The target was phosphohistidine phosphatase SixA from Tissierellia.

Target sequence: MSKYLILYRHGMAEDKEKSTDDDLRSLSLRGKKLLKKSVSGFKTMLGNHKNIKIYSSPKLRARETADMLSEELDLEDPIYLDFLGTGGSVRLLRDLVTDIEPETAAIIVGQQPFLSLWSQELSGTFLRFKKGTAACFKLPDEGGEAKAELTWYLQTREFVKIDEK

Starting minibinder sequence: MNVKDLNFMKLVMDILDRFDGKSLINLAKKVEKMDLDILRMFLEFVKEYEKELKKKGELTEERKEGFEQIKNLVESEIKIKEKEEKQ

Modelled complex:
């Protein structure tokens, strides 16, 4: 009974110049539009699972991305976790994944550079995440130190193309 | 480290010129070892250098991305170390 982890980088955000707190920087209008165009291709790659859960960094750009995904995919509201914002420990990420029920896909919406660092720690493969990029890993049947296996890794433009005829 | 320290400049330029996993992992390790005062100085340096490149017209989209990642990494470590000081 397989578990999957999807690392998802937030969409394009507004520039920083007007905010005193980077955590409150929102998605740009262009970022929202592009993300919305990509969702059906993402849904195709996500596939079917008994349970799909979204977890998110508390940074606003990540929350807005997670909220849009949950709405467009008709999922329960995202769960916001502080450690996904600080990016400190892959151990906390492993603990989260260990508690997930079988046949569940967990979507983790976050920011760079932590997604790249986590991909290295989880799978031994360093992945670059452009905004709106996602990578899917099949998790070992038991928790512990076994490496996750990368099953797909796609950028926004590829998600858009999947749904084009 | 001083804001004008060439070591700060070298750390930033390694990311901006050689955008690969090795450079990023190396930066993450060094940032983890910096104490809080140095982290704050480094963050200030990074922000000011980004502004300087923007004024010169040298802040490409790829360089903006590099700066975002550096700032996220340093800001995260600052938050972790601030929490440790309050406990």

All structures and outcomes here were predicted rather than measured, so real binding may differ.

The first step evaluated Leu24Ile with Glu68Asp, and this binder was predicted to bind about as strongly as the starting design, which remained the baseline. Like leucine, isoleucine at position 24 in helix 2 lay against the target's Pro113 and Phe126. In helix 4, the shorter Asp68 traded salt bridges with the target's Arg25 and Arg61 for one with Lys16, while binder Lys64 paired with target Asp15, perhaps balancing the loss.

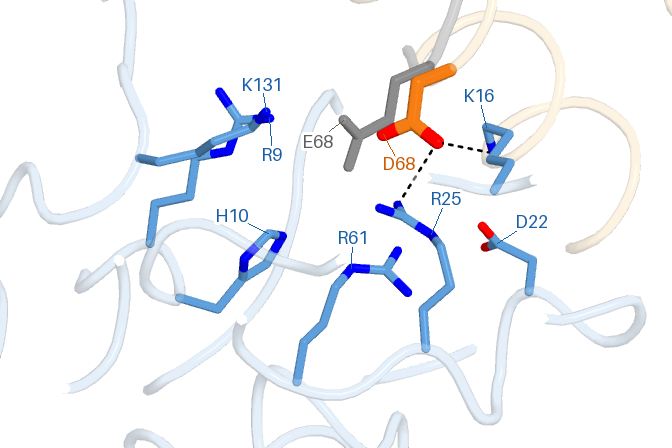
Glu68Asp, with the old side chain gray, the new one orange, and target residues including Lys16, Arg25 and Arg61 blue. Each close-up shows one of several predicted models, with close polar atoms joined by dashes; the text goes by what most predictions agree on, which may be fewer bonds.

A quick pass on Ser76Gly suggested a large gain in predicted binding. The helix 4 serine had hydrogen-bonded to the backbone of target Thr86 and rested against Thr86 and Phe114, whereas glycine only grazed Thr86. Lost contacts do not explain a gain, but removing the side chain may have let the helix settle more comfortably. Gly76 entered the baseline.

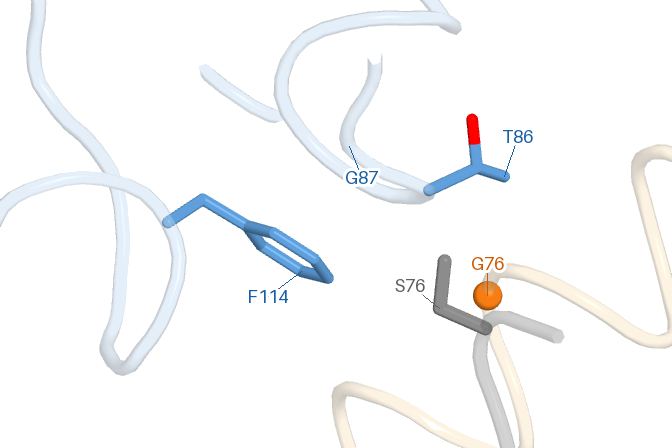
Ser76Gly beside the target's Thr86, Gly87 and Phe114.

In terms of predicted binding, Asp20Leu with Leu73Val was a large setback. The binder's loop residue Asp20 had skimmed target Arg128, and Leu73 in helix 4 had leaned on target Pro113. The variant could not be placed reliably. Valine's shorter reach may have mattered, though neither mutation was isolated.

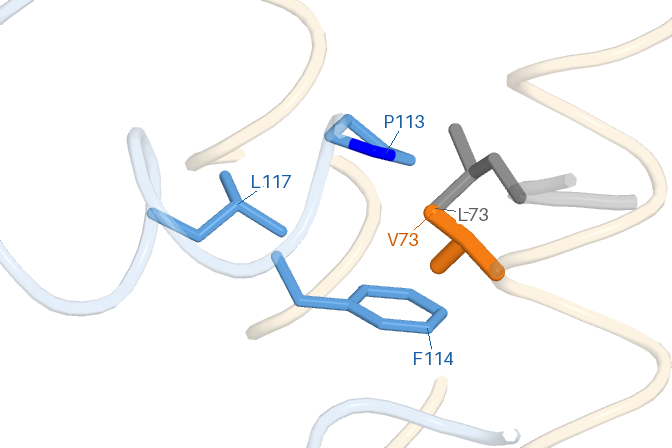
Leu73Val near the target's Pro113, Phe114 and Leu117.

Computed against the baseline, Phe19Leu, Glu65Ala, Leu73Ile and Lys79Arg together were strongly negative for binding. The original residues had met the target's Arg128, Arg9, Pro113 and Asp23, respectively. Alanine could not keep the salt bridge to Arg9, and β-branched isoleucine may have fitted poorly, but without a dependable model of the complex the cause stayed open.

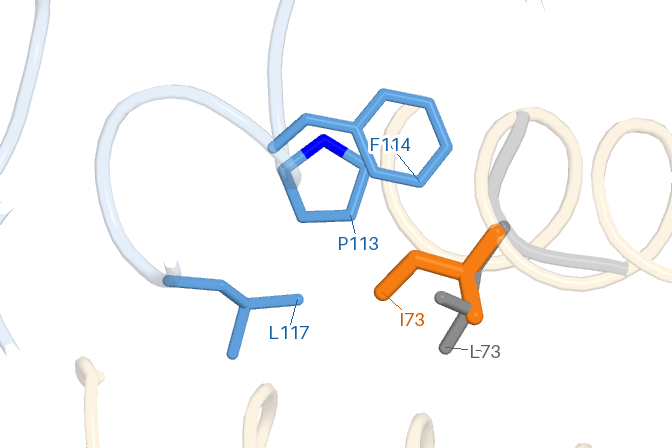
Leu73Ile laid onto the earlier design's pose, with the target's Pro113, Phe114 and Leu117.

Glu65Lys was evaluated alone, and this binder was expected to bind far more weakly than the baseline. The mutation put a positive charge where helix 4 had formed a salt bridge with target Arg9. Its docking became uncertain, plausibly because attraction had turned into repulsion.

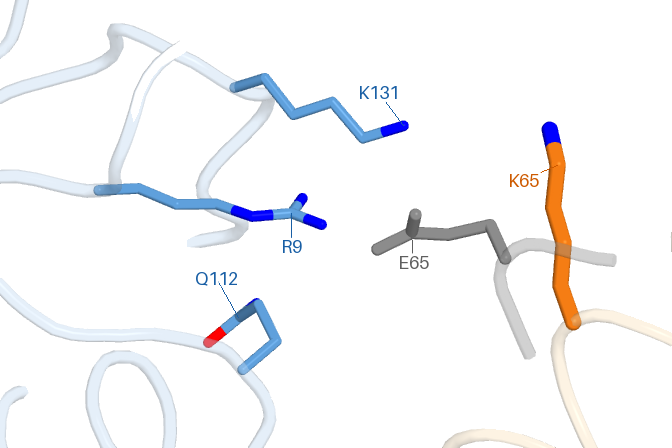
Glu65Lys with the target's Arg9, Gln112 and Lys131.

On a quick pass, Asp20Gly, Gly21Phe, Leu24Glu and Gln69Leu seemed to hurt modelled binding badly. Binder Asp20 and Gly21 had made only glancing contacts, but Leu24 had covered the target's Pro113, Leu117 and Phe126, and binder Gln69 had lain along Gln112 and Pro113. No trustworthy arrangement emerged. A charge facing that hydrophobic patch was one possible cause.

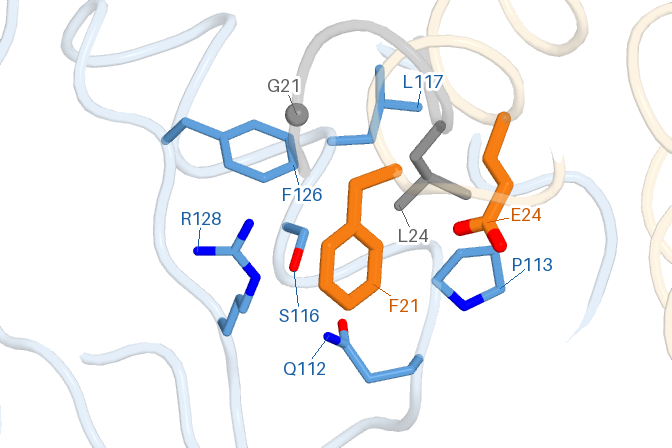
Leu24Glu and Gly21Phe with target residues including Pro113, Leu117 and Phe126.

For predicted binding, Leu24Trp with Gln69Thr was a long way backward from the baseline. The same target patch was involved, and again the binder found no convincing placement. Tryptophan may have been too bulky, or threonine, a poor helix former, may have disturbed helix 4.

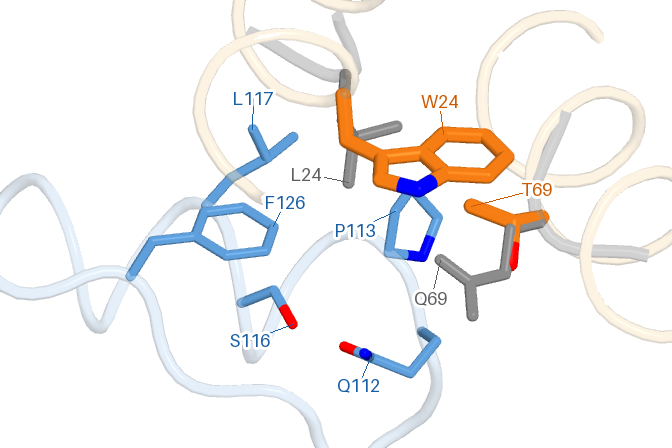
Leu24Trp and Gln69Thr laid onto the earlier design's pose, near the target's Gln112, Pro113, Leu117 and Phe126.

The computed outcome of Asp20Glu was flat for binding, and the baseline stood. Aspartate had only brushed target Arg128, and the longer glutamate found no lasting partner, suggesting that this loop side chain contributed little.

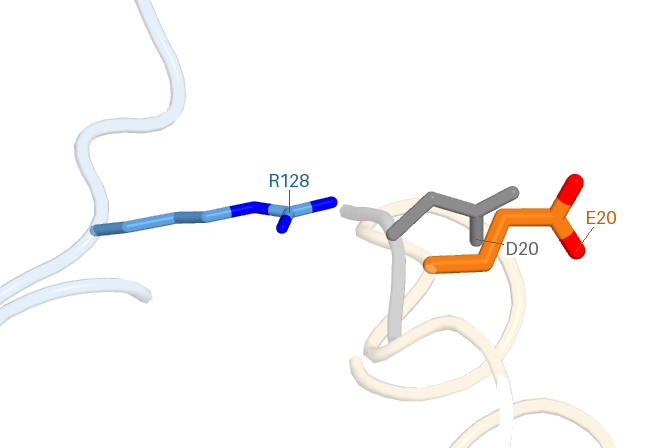
Asp20Glu with the target's Arg128.

The next step evaluated Glu77Asn, predicted to bind about as strongly as the baseline. Both side chains sat in helix 4 at the fringe of target Thr86, so there was apparently little to lose. Glu77 stayed.

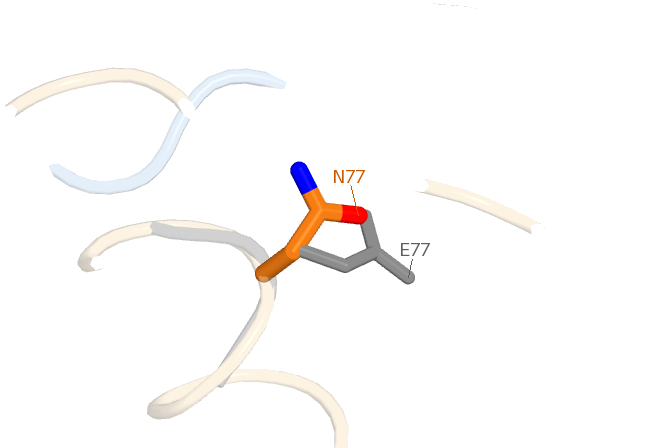
Glu77Asn, with no target residue close enough to draw.

A quick pass on Phe19His with Leu24Thr indicated better predicted binding, and both joined the baseline. Histidine gave up phenylalanine's close contact and backbone hydrogen bond with target Arg128, keeping only a faint touch. The smaller Thr24 still met the target's Pro113, Leu117 and Phe126, and binder Ile80 came to rest on target Thr86. Less bulk may have allowed better seating, but neither mutation could be credited alone.

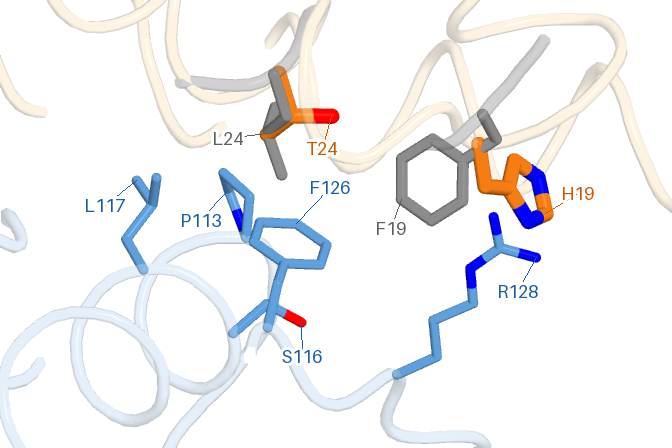
Leu24Thr and Phe19His with target residues including Pro113, Leu117, Phe126 and Arg128.

In terms of modelled binding, His19Asp, Glu65Asp, Gln69Asn and Lys71Glu together were an improvement, and all were carried forward. Binder Asp19 formed a salt bridge with target Arg128, and Asp65 bridged the target's Lys131 as well as Arg9. Binder Lys71 had sat near the like-charged target Lys16, whereas Glu71 paired with it. Asn69 preserved the contacts with the target's Gln112 and Pro113. Elsewhere, binder Asn72 gained a hydrogen bond to target Arg61 and contact with Gln111, while Thr24 left target Pro113. Better charge matching probably helped, although the individual shares were unknown.

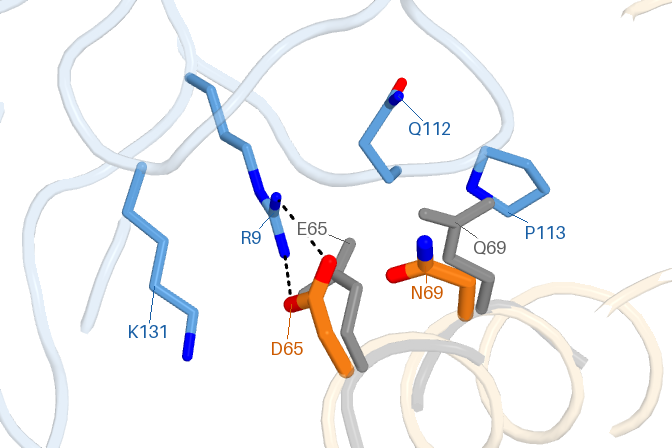
Gln69Asn and Glu65Asp among the target's Arg9, Gln112, Pro113 and Lys131.

Computed against this baseline, Asp19Asn, Ile25Thr, Glu50Leu and Glu68Trp were sharply negative for binding. Removing the acids erased salt bridges from position 19 to target Arg128, from 50 to target Lys16, and from 68 to the target's Arg25, Arg61 and Lys131. Trp68 lay against Lys16 instead. Thr25 lost isoleucine's hold on the target's Gln120 and Phe126, and binder Asp65 parted from target Arg9. The dismantled charge network was a likely contributor.

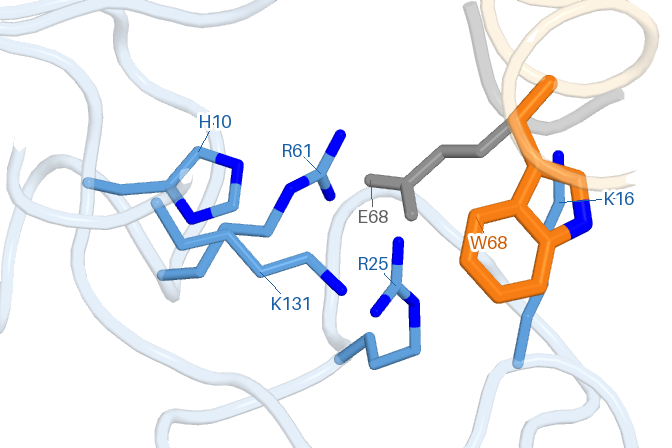
Glu68Trp with target residues including Lys16, Arg25, Arg61 and Lys131.

Asn72Phe was evaluated by itself, and this binder was predicted to bind far more weakly than the baseline. From helix 4, asparagine had hydrogen-bonded to the target's Arg61 and the backbone of Gln112. The ring spread across the target's Lys59, Gly85, Thr86, Gly87, Gln111 and Phe114 but could make neither bond, and binder Ile25 lost target Gln120. Broader contact apparently could not replace well-placed polar groups.

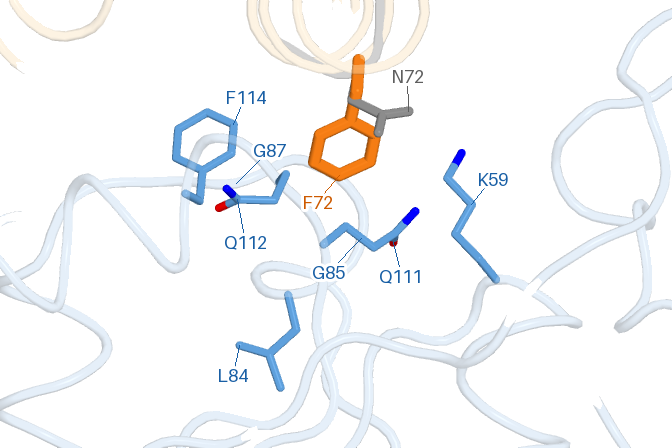
Asn72Phe amid target residues including Lys59, Gln111, Gln112 and Phe114.

A quick pass on Met9Asp, Leu16Phe, Asp65Glu and Gly76Glu pointed to a large loss of predicted binding. Positions 9 and 16 in helix 1 had no stable target contact before or after, though they might have affected the binder's fold. Glu65 kept both salt bridges. Glu76 paired with target Lys59 but approached the target's negative Asp23 and pressed against Thr86 and Phe114. Binder Glu50 and Glu68 lost their bridges to the target's Lys16 and Arg61, respectively. Crowding at position 76 would fit the earlier benefit of glycine.

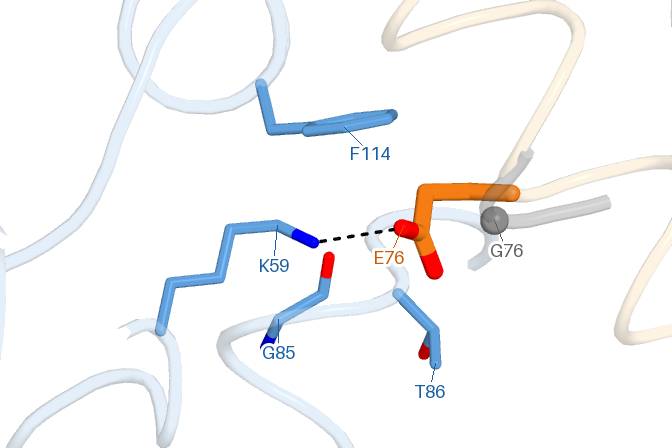
Gly76Glu beside the target's Lys59, Gly85, Thr86 and Phe114.

In terms of expected binding, Gly21Asp, Glu50Phe, Glu77Ala and Lys83Met were neither a gain nor a loss, and none was kept. In helix 3, Phe50 exchanged a salt bridge with target Lys16 for contact along Lys16 and Glu17. Binder Asp21 settled against target Phe126, but binder Asp19 and Ile25 lost the target's Arg128 and Gln120. Positions 77 and 83 remained peripheral. The changes may simply have cancelled.

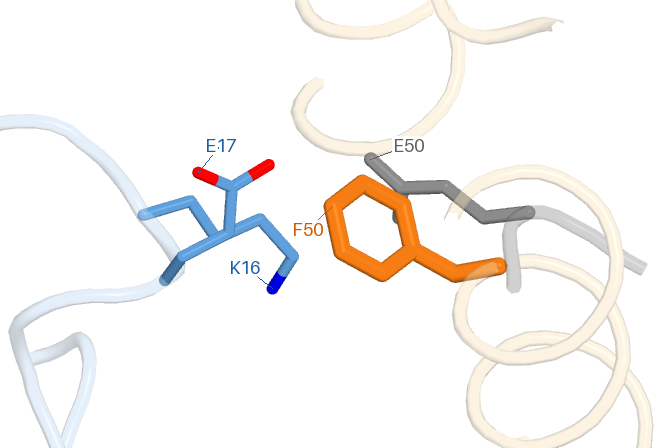
Glu50Phe beside the target's Lys16 and Glu17.

Computed against the baseline, Glu85Ala was flat for binding and was not adopted. Neither side chain, near the end of helix 4, engaged the target consistently.

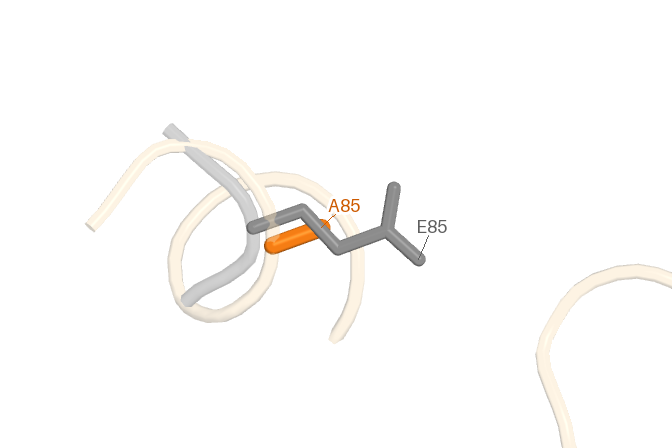
Glu85Ala, with no target residue near enough to show.

The best design combined Phe19Asp, Leu24Thr, Glu65Asp, Gln69Asn, Lys71Glu and Ser76Gly. It had a confidently modelled interface and was predicted to bind far better than the start.

Final sequence: MNVKDLNFMKLVMDILDRDDGKSTINLAKKVEKMDLDILRMFLEFVKEYEKELKKKGELTEERKDGFENIENLVEGEIKIKEKEEKQ

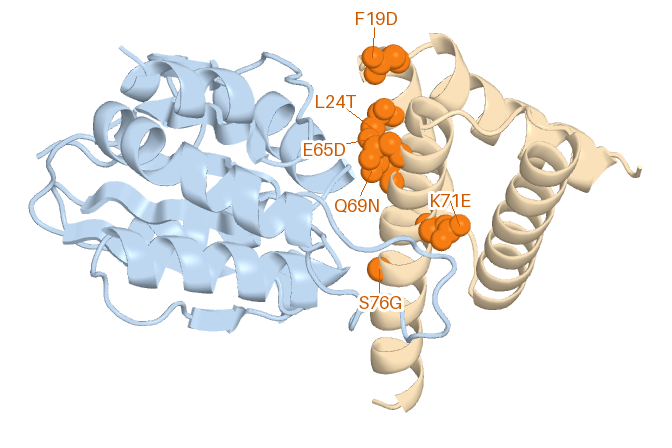
The final complex, with the target pale blue, the binder pale orange and side chains that differ from the start as orange spheres.

Overall, the predictions favored acidic binder residues facing the target's basic ones: Asp65 at Arg9 and Lys131, Glu68 at Arg25, Arg61 and Lys131, Glu71 and Glu50 at Lys16, and Asp19 at Arg128. The bridges from positions 19 and 50 appeared replaceable. Binder Lys54 and Lys79 supplied the opposite charge for the target's Glu17 and Asp23.

Helix 4 carried most of the interface. There the predictions favored hydrogen-bonding Asn72, glycine at 76, Asn69 along the target's Gln112 and Pro113, and Leu73 against its Pro113 and Phe114. In helix 2 they favored modest, uncharged side chains at 24, 25 and 28, facing the target's Leu117, Gln120 and Phe126. They most clearly disfavored a positive charge at 65 and an aromatic ring at 72. Combined mutations also cautioned, less directly, against bulk at 68 or 76, charge or great bulk at 24, and β-branching at 73.